Interviewer: The target is a UspA domain protein from Halobacteria: MVIVAAISDSDQSREIAARADELARAFDDRLHLVHVTEETEYTRIVEKQSGTRETDTGSVEDNAAGRAAEGLDEVVSADYEVVGRVGNPGKKVVEYAAEVDARYIVIGGRSRSPVGKALFGSVTQSILLNADRPVVTLTTPE

The starting nanobody, numbered sequentially, is: QVQLVETGGGLVQPGGSLRLSCTASGFNLGYHSMTWYRQAPGKQRELVAVIRRNGSNTNYTDSVRGRFTISRDNTKNMVYLQMNSLKPEDTAVYYCNVRTGRSWGQGTQVTVSS

Computed backbone of the complex, before any changes:
Amino acid sequence: MVIVAAISDSDQSREIAARADELARAFDDRLHLVHVTEETEYTRIVEKQSGTRETDTGSVEDNAAGRAAEGLDEVVSADYEVVGRVGNPGKKVVEYAAEVDARYIVIGGRSRSPVGKALFGSVTQSILLNADRPVVTLTTPE
Amino acid sequence: QVQLVETGGGLVQPGGSLRLSCTASGFNLGYHSMTWYRQAPGKQRELVAVIRRNGSNTNYTDSVRGRFTISRDNTKNMVYLQMNSLKPEDTAVYYCNVRTGRSWGQGTQVTVSS
Repeated sequence: MVIVAAISDSDQSREIAARADELARAFDDRLHLVHVTEETEYTRIVEKQSGTRETDTGSVEDNAAGRAAEGLDEVVSADYEVVGRVGNPGKKVVEYAAEVDARYIVIGGRSRSPVGKALFGSVTQSILLNADRPVVTLTTPE
Repeated sequence: QVQLVETGGGLVQPGGSLRLSCTASGFNLGYHSMTWYRQAPGKQRELVAVIRRNGSNTNYTDSVRGRFTISRDNTKNMVYLQMNSLKPEDTAVYYCNVRTGRSWGQGTQVTVSS
């Protein structure tokens, strides 16, 4: 089966990937690291690439996912895929996990402030409300 | 611009060889498992070959196993498909893509005919 981990450009992605790697190795599962480019950011990038809307617009989210996965080879020993998607992060993570019939969805993040926790809580809350499979959430106090 | 471009197709006789190339601009292939697909006229696009990010693991559809070799050079940001012992049934447009990618380039035409 597959472990799906939601990653971003933050330092939290290393801890998420490391925990997802532990699960993947424990179950002899594959690991998919999913990055979701938000719709507004995707639209902004595509509009700036004038005249390319009909071609290869999928490469934008694939490039963003590759950048988010930068350096994760240092903390992941399982064989893994890097996956790029566009849309609402919570919805797209759940959607992808269903597509591959994932055993677990691994999410999380660190926040240094209540505002940061609120943003993290929003994505986490969306996944918990819409997931049809077990979710592993990594959080740190403070 | 971020894009993938396929080159190296052409007309070849049965038993011949071609080497396809996949190049990228504005996009680092080294973070991705890469695939070659092909689409013959009137058929659905089918998987041909897969190569993992570090090049250590490859897989092929049965009809090309032993004849085709996928490879990569991450320092040149390139992926290749060496096609040997070509058969008329290998005639198709060939595409490279990120393994989980959903958008496609123009591809490169391979035609095998006597």

Designer: All structures and binding effects here are computed from modelled interfaces, not measured.

Interviewer: What does Gly26His do in the binder's CDR1?

Designer: It is predicted to diminish binding. Gly26 only grazes target Asn63, and the histidine mutant has no reliable pose. That faint contact explains little; perhaps the loop needs glycine's flexibility.

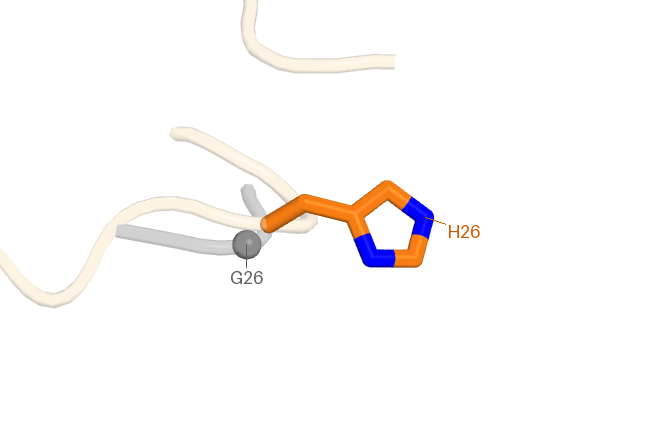
Gly26His, with no target residue near enough to draw; close-ups show old side chains in gray, new ones in orange and target residues in blue. These views use one predicted model apiece and draw its polar contacts as dashes; some don't hold up in repeat predictions, and the text doesn't count them.

Interviewer: And Gly26Asn?

Designer: Predicted binding is much weaker, again with an uncertain pose. Even a smaller polar side chain may disturb the loop, so Gly26 stays.

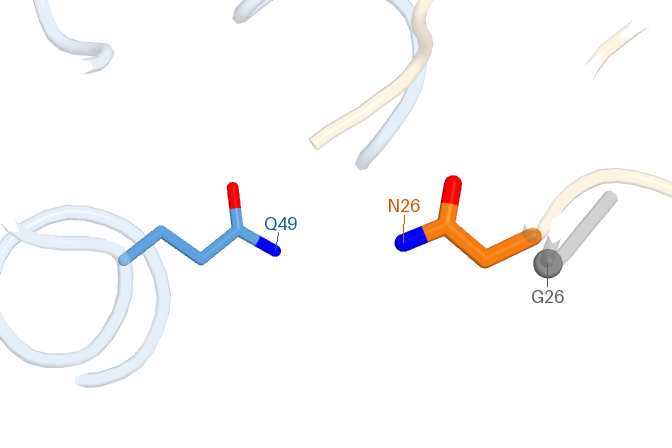
Gly26Asn overlaid on the parent's pose, with target Gln49.

Interviewer: What about Tyr31Trp in CDR1, with Arg99Lys and Arg102Gln in CDR3?

Designer: This mutant is predicted to bind more tightly and becomes the parent. Tyr31 lay against target Gly66 and Glu70, whereas tryptophan covers Asn63, Gly66 and Arg67 along a helix. Lys99 preserves the salt bridge to target Glu81. Gln102 still rests on target Arg85, giving up a salt bridge to target Glu99 but removing a positive charge beside that arginine. Binder Ser103 also switches its hydrogen bond from target Gly58 to Glu61. This mutant alone cannot tell us which change matters.

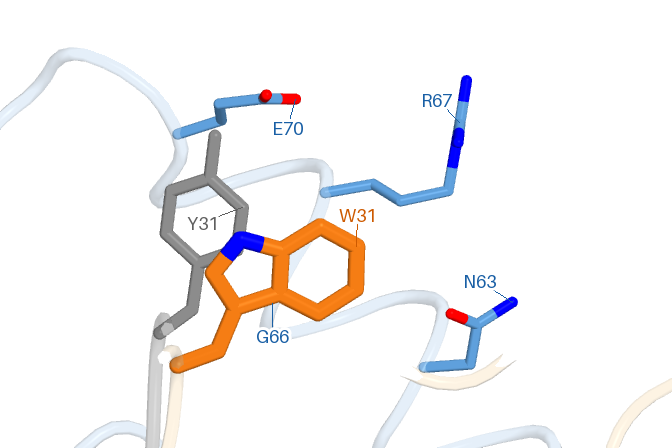
Tyr31Trp with target Asn63, Gly66, Arg67 and Glu70.

Interviewer: Suppose position 31 goes back, with Trp31Tyr?

Designer: Predicted binding is about the same. Tyrosine returns to target Gly66 and Glu70, so either ring seems to serve. The earlier gain therefore probably comes from one or both CDR3 changes. The parent keeps Trp31.

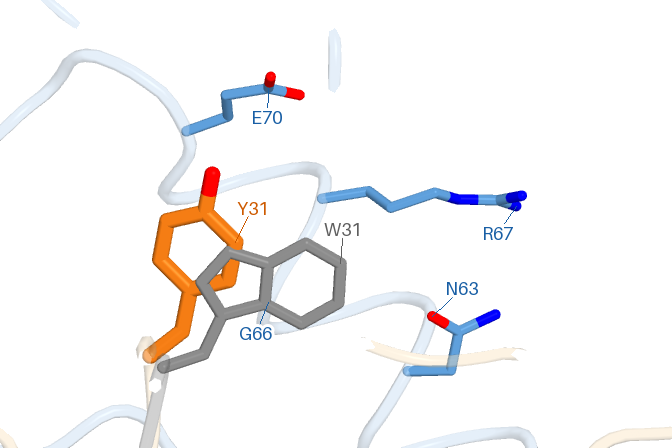
Trp31Tyr with target Asn63, Gly66, Arg67 and Glu70.

Interviewer: How does Ser103Tyr in CDR3 fare?

Designer: It is predicted to diminish binding sharply. Serine hydrogen-bonds to target Glu61, while the mutant cannot be placed with confidence. There may be too little room for a ring against that helix.

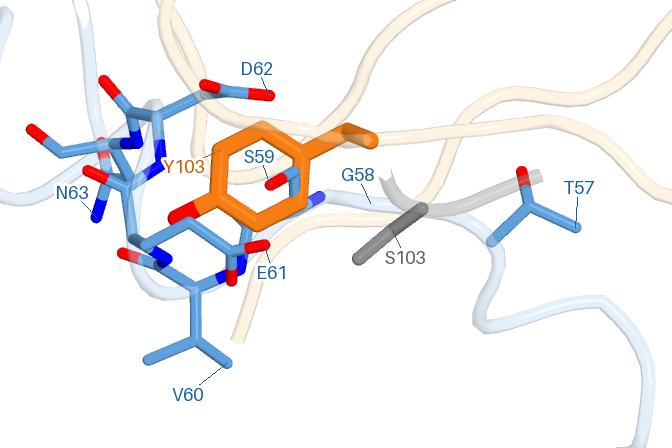
Ser103Tyr overlaid on the parent's pose, with target residues Thr57 through Asn63.

Interviewer: What happens with His32Phe in the binder's CDR1?

Designer: It is predicted to boost binding and is carried forward. Histidine hydrogen-bonded to the backbone of target Asp62 and Val82. Phenylalanine cannot, but still sits against both, between helix and strand. Binder Gln1 also loses touch with target Gln49, and Ser103 with Glu61. I infer that a nonpolar ring beside the valine is worth more than those bonds.

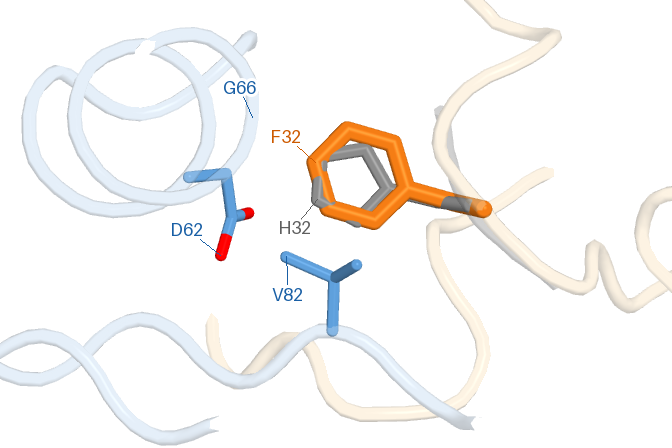
His32Phe with target Asp62, Gly66 and Val82.

Interviewer: And Phe27Met in the same loop?

Designer: Predicted binding is stronger, so Met27 joins the parent. Both side chains lie against target Asp62 and Asn63, leaving the gain unexplained by contacts. Flexible methionine may fit the helix surface more comfortably.

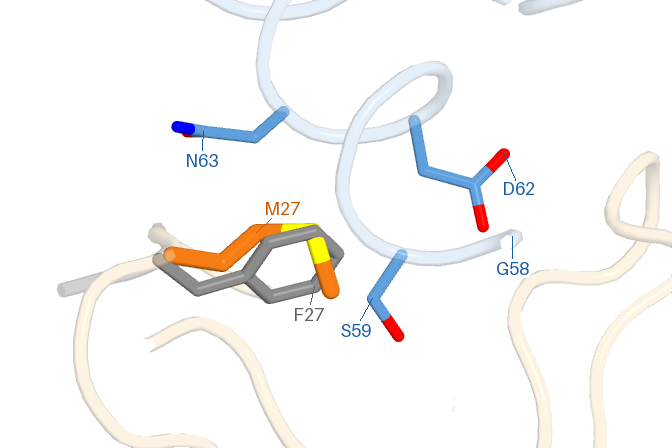
Phe27Met with target Gly58, Ser59, Asp62 and Asn63.

Interviewer: What does Thr100Tyr do in CDR3?

Designer: Predicted binding is essentially unchanged, and Thr100 stays. Threonine touches target Val83 and hydrogen-bonds to the backbone of Val82. Tyrosine gives up that bond but reaches the target's His32, Glu81 and Tyr96, while binder Lys99 loses its packing against Glu81. Both versions make a backbone hydrogen bond to target Arg85. The gains and losses seem to cancel.

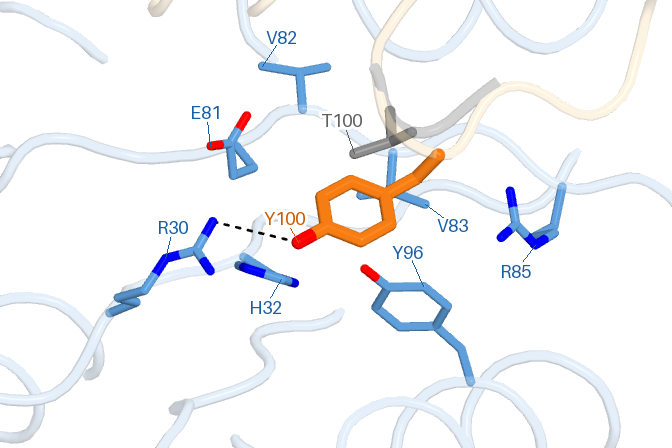
Thr100Tyr with target His32, Glu81, Val82, Val83, Arg85 and Tyr96.

Interviewer: How about Phe32Trp, Gln102Ala and Ser103Trp together?

Designer: The mutant is predicted to bind far more weakly, with no dependable pose. In the parent, Phe32 meets target Asp62 and Val82, Gln102 meets Arg85, and Ser103 is again hydrogen-bonded to the Gly58 backbone. Two bulkier rings could crowd the interface, and alanine offers less surface, but their effects cannot be separated here.

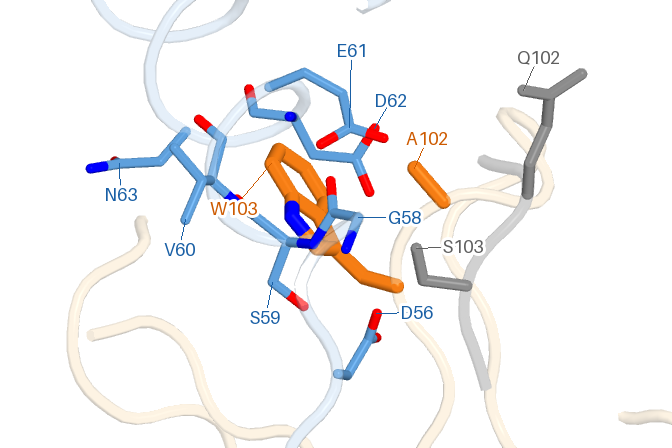
Ser103Trp and Gln102Ala overlaid on the parent's pose, with target Asp56 and Gly58 through Asn63.

Interviewer: And Gln102Leu by itself?

Designer: Predicted binding is much weaker, and the pose is doubtful. Glutamine rests on target Arg85, as the starting arginine did. A branched, hydrophobic side chain probably suits those charged surroundings poorly.

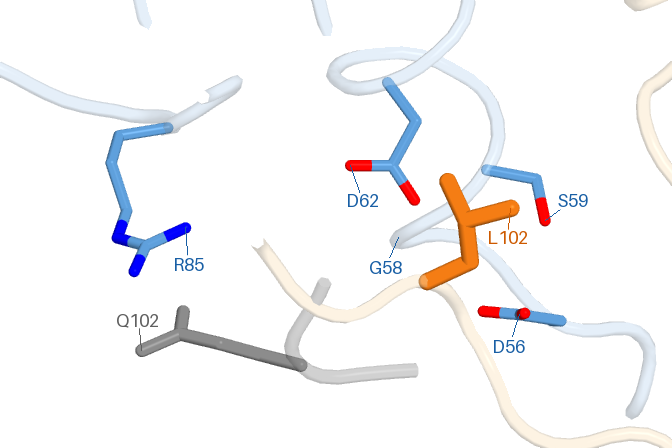
Gln102Leu overlaid on the parent's pose, with target Asp56, Gly58, Ser59, Asp62 and Arg85.

Interviewer: What about Arg52Lys in CDR2?

Designer: It is predicted to bind about as tightly as the parent. Arginine lies against target Asp79 and forms a salt bridge with it. Lysine bridges to both Asp79 and Glu81, but binder Arg53 loses its bridge to target Asp73. Either positive residue appears to suit this acidic patch, and Arg52 stays.

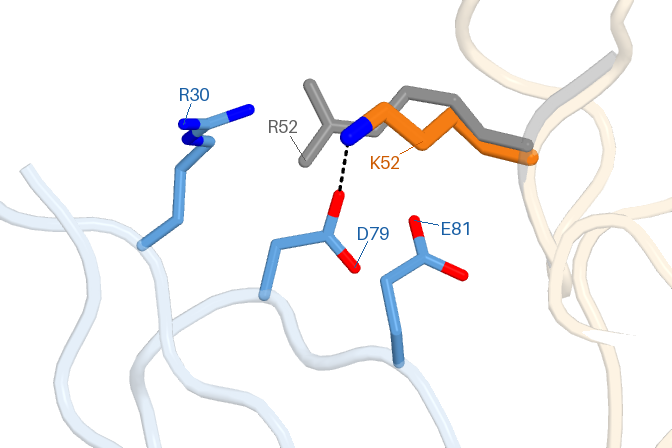
Arg52Lys with target Arg30, Asp79 and Glu81.

Interviewer: What comes of combining Phe32Leu, Ser33Ala and Thr100Tyr?

Designer: Together they are predicted to diminish binding greatly, and no convincing pose emerges. Leucine removes the ring against target Asp62 and Val82, and alanine removes the hydroxyl that bonds to target Glu81. Tyr100 is tolerated alone, so suspicion falls on the CDR1 changes or the combination.

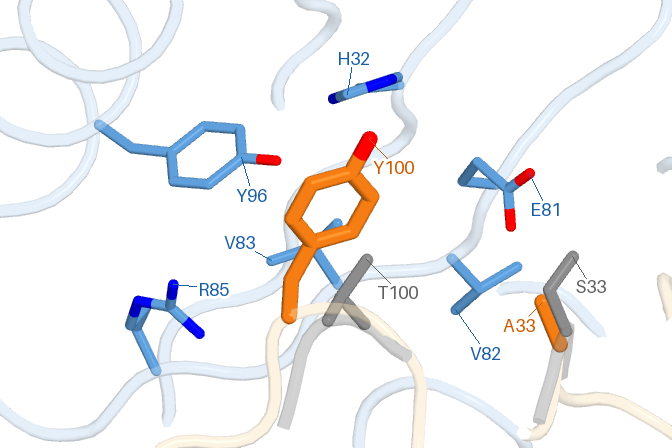
Thr100Tyr and Ser33Ala with target His32, Glu81, Val82, Val83, Arg85 and Tyr96.

Interviewer: And Gly26Ile, Arg52Asn and Val98Asp?

Designer: Predicted binding is far weaker. Ile26 finds no lasting contact, and Asn52 reduces the salt bridge with target Asp79 to a hydrogen bond. In CDR3, Val98 sat against target Asp62, where aspartate now brings two negative charges together. Binder Val2, Met27 and Lys99 also lose some packing. Repulsion is a plausible cause, though any of the three changes could contribute.

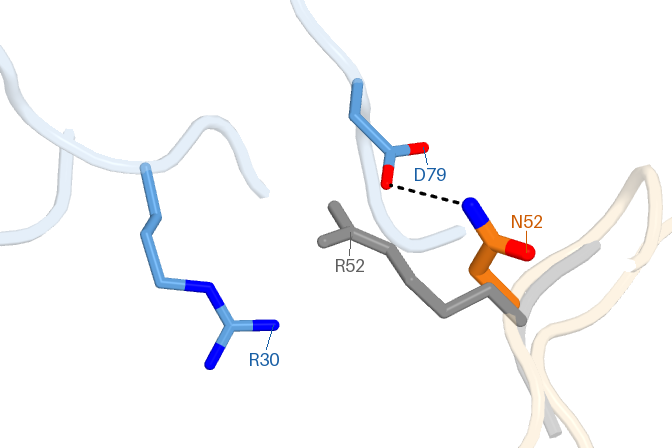
Arg52Asn with target Arg30 and Asp79.

Interviewer: What does Phe32Trp do alone?

Designer: It is predicted to bind much more weakly, without a trustworthy pose. The space by target Asp62 and Val82 accepts histidine or phenylalanine, but may be too tight for a double ring. This change could by itself account for the loss in the earlier mutant containing it.

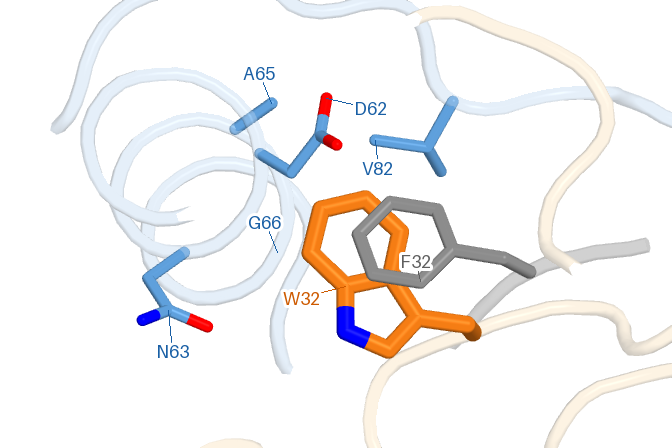
Phe32Trp with target Asp62, Asn63, Ala65, Gly66 and Val82.

Interviewer: How do Ser33His, Arg53Trp and Lys99Thr fare?

Designer: They are predicted to diminish binding severely, leaving the pose unresolved. In the parent, Ser33 and Lys99 both engage target Glu81, while Arg53 in CDR2 forms salt bridges with target Asp73 and Asp79 and hydrogen-bonds to Tyr80. Losing two positive charges opposite this acidic surface is a likely cause, though no change is isolated.

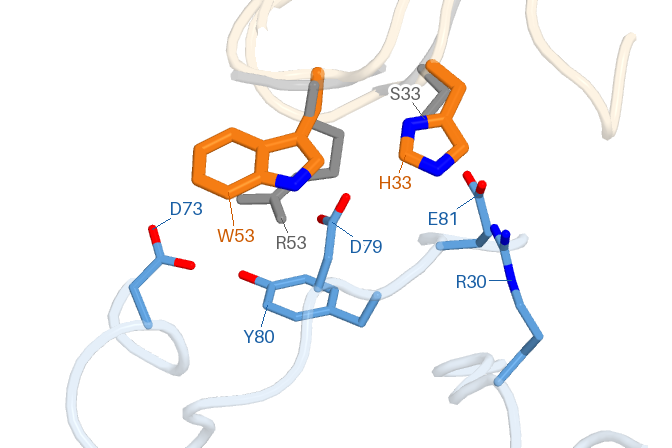
Arg53Trp and Ser33His overlaid on the parent's pose, with target Arg30, Asp73, Asp79, Tyr80 and Glu81.

Interviewer: And Gly26Arg, Arg53Ser and Thr100Lys?

Designer: Predicted binding is again far weaker, with an uncertain pose. The mutant replaces the apparently sensitive glycine, strips Arg53's salt bridges, and loses the threonine hydroxyl that bonds to target Val82. Adding positive charges elsewhere does not appear to compensate.

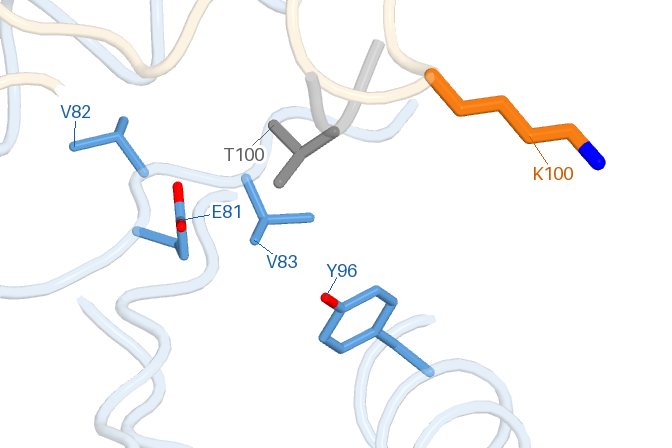
Thr100Lys overlaid on the parent's pose, with target Glu81, Val82, Val83 and Tyr96.

Interviewer: Which design comes out best?

Designer: The parent carrying Phe27Met, Tyr31Trp, His32Phe, Arg99Lys and Arg102Gln. It is predicted to bind much more tightly than the start, with a confidently modelled interface.

Its sequence is: QVQLVETGGGLVQPGGSLRLSCTASGMNLGWFSMTWYRQAPGKQRELVAVIRRNGSNTNYTDSVRGRFTISRDNTKNMVYLQMNSLKPEDTAVYYCNVKTGQSWGQGTQVTVSS

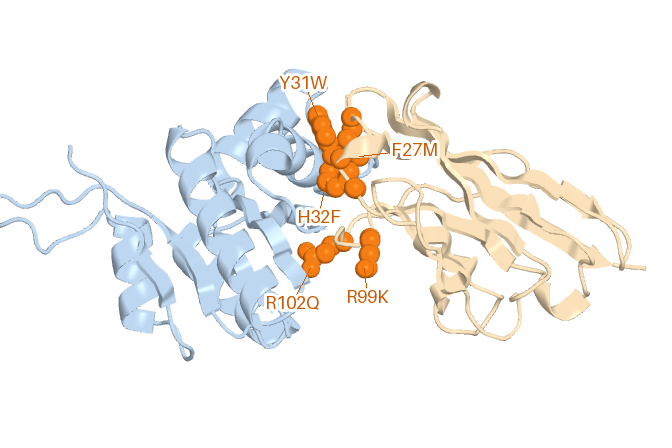
The whole final complex, with the target pale blue, the binder pale orange and side chains differing from the start as orange spheres.

Interviewer: So what does this target want from a binder?

Designer: Along the target helix around Asp62, the predictions favor well-fitted, largely nonpolar side chains: methionine at binder position 27, tryptophan or tyrosine at 31, and phenylalanine at 32, with Val98 alongside. Facing target Asp73, Asp79 and Glu81, they favor positive residues at 52, 53 and 99, with Ser33 supplying a hydrogen bond, though that evidence comes mostly from combined changes. Threonine or tyrosine at 100 holds the target strand, and polar, uncharged Gln102 suits target Arg85.

They argue against replacing Gly26, enlarging Phe32 or Ser103, or putting leucine at 102. More tentatively, avoid a negative charge at 98 and the loss of positive charges opposite the acidic patch.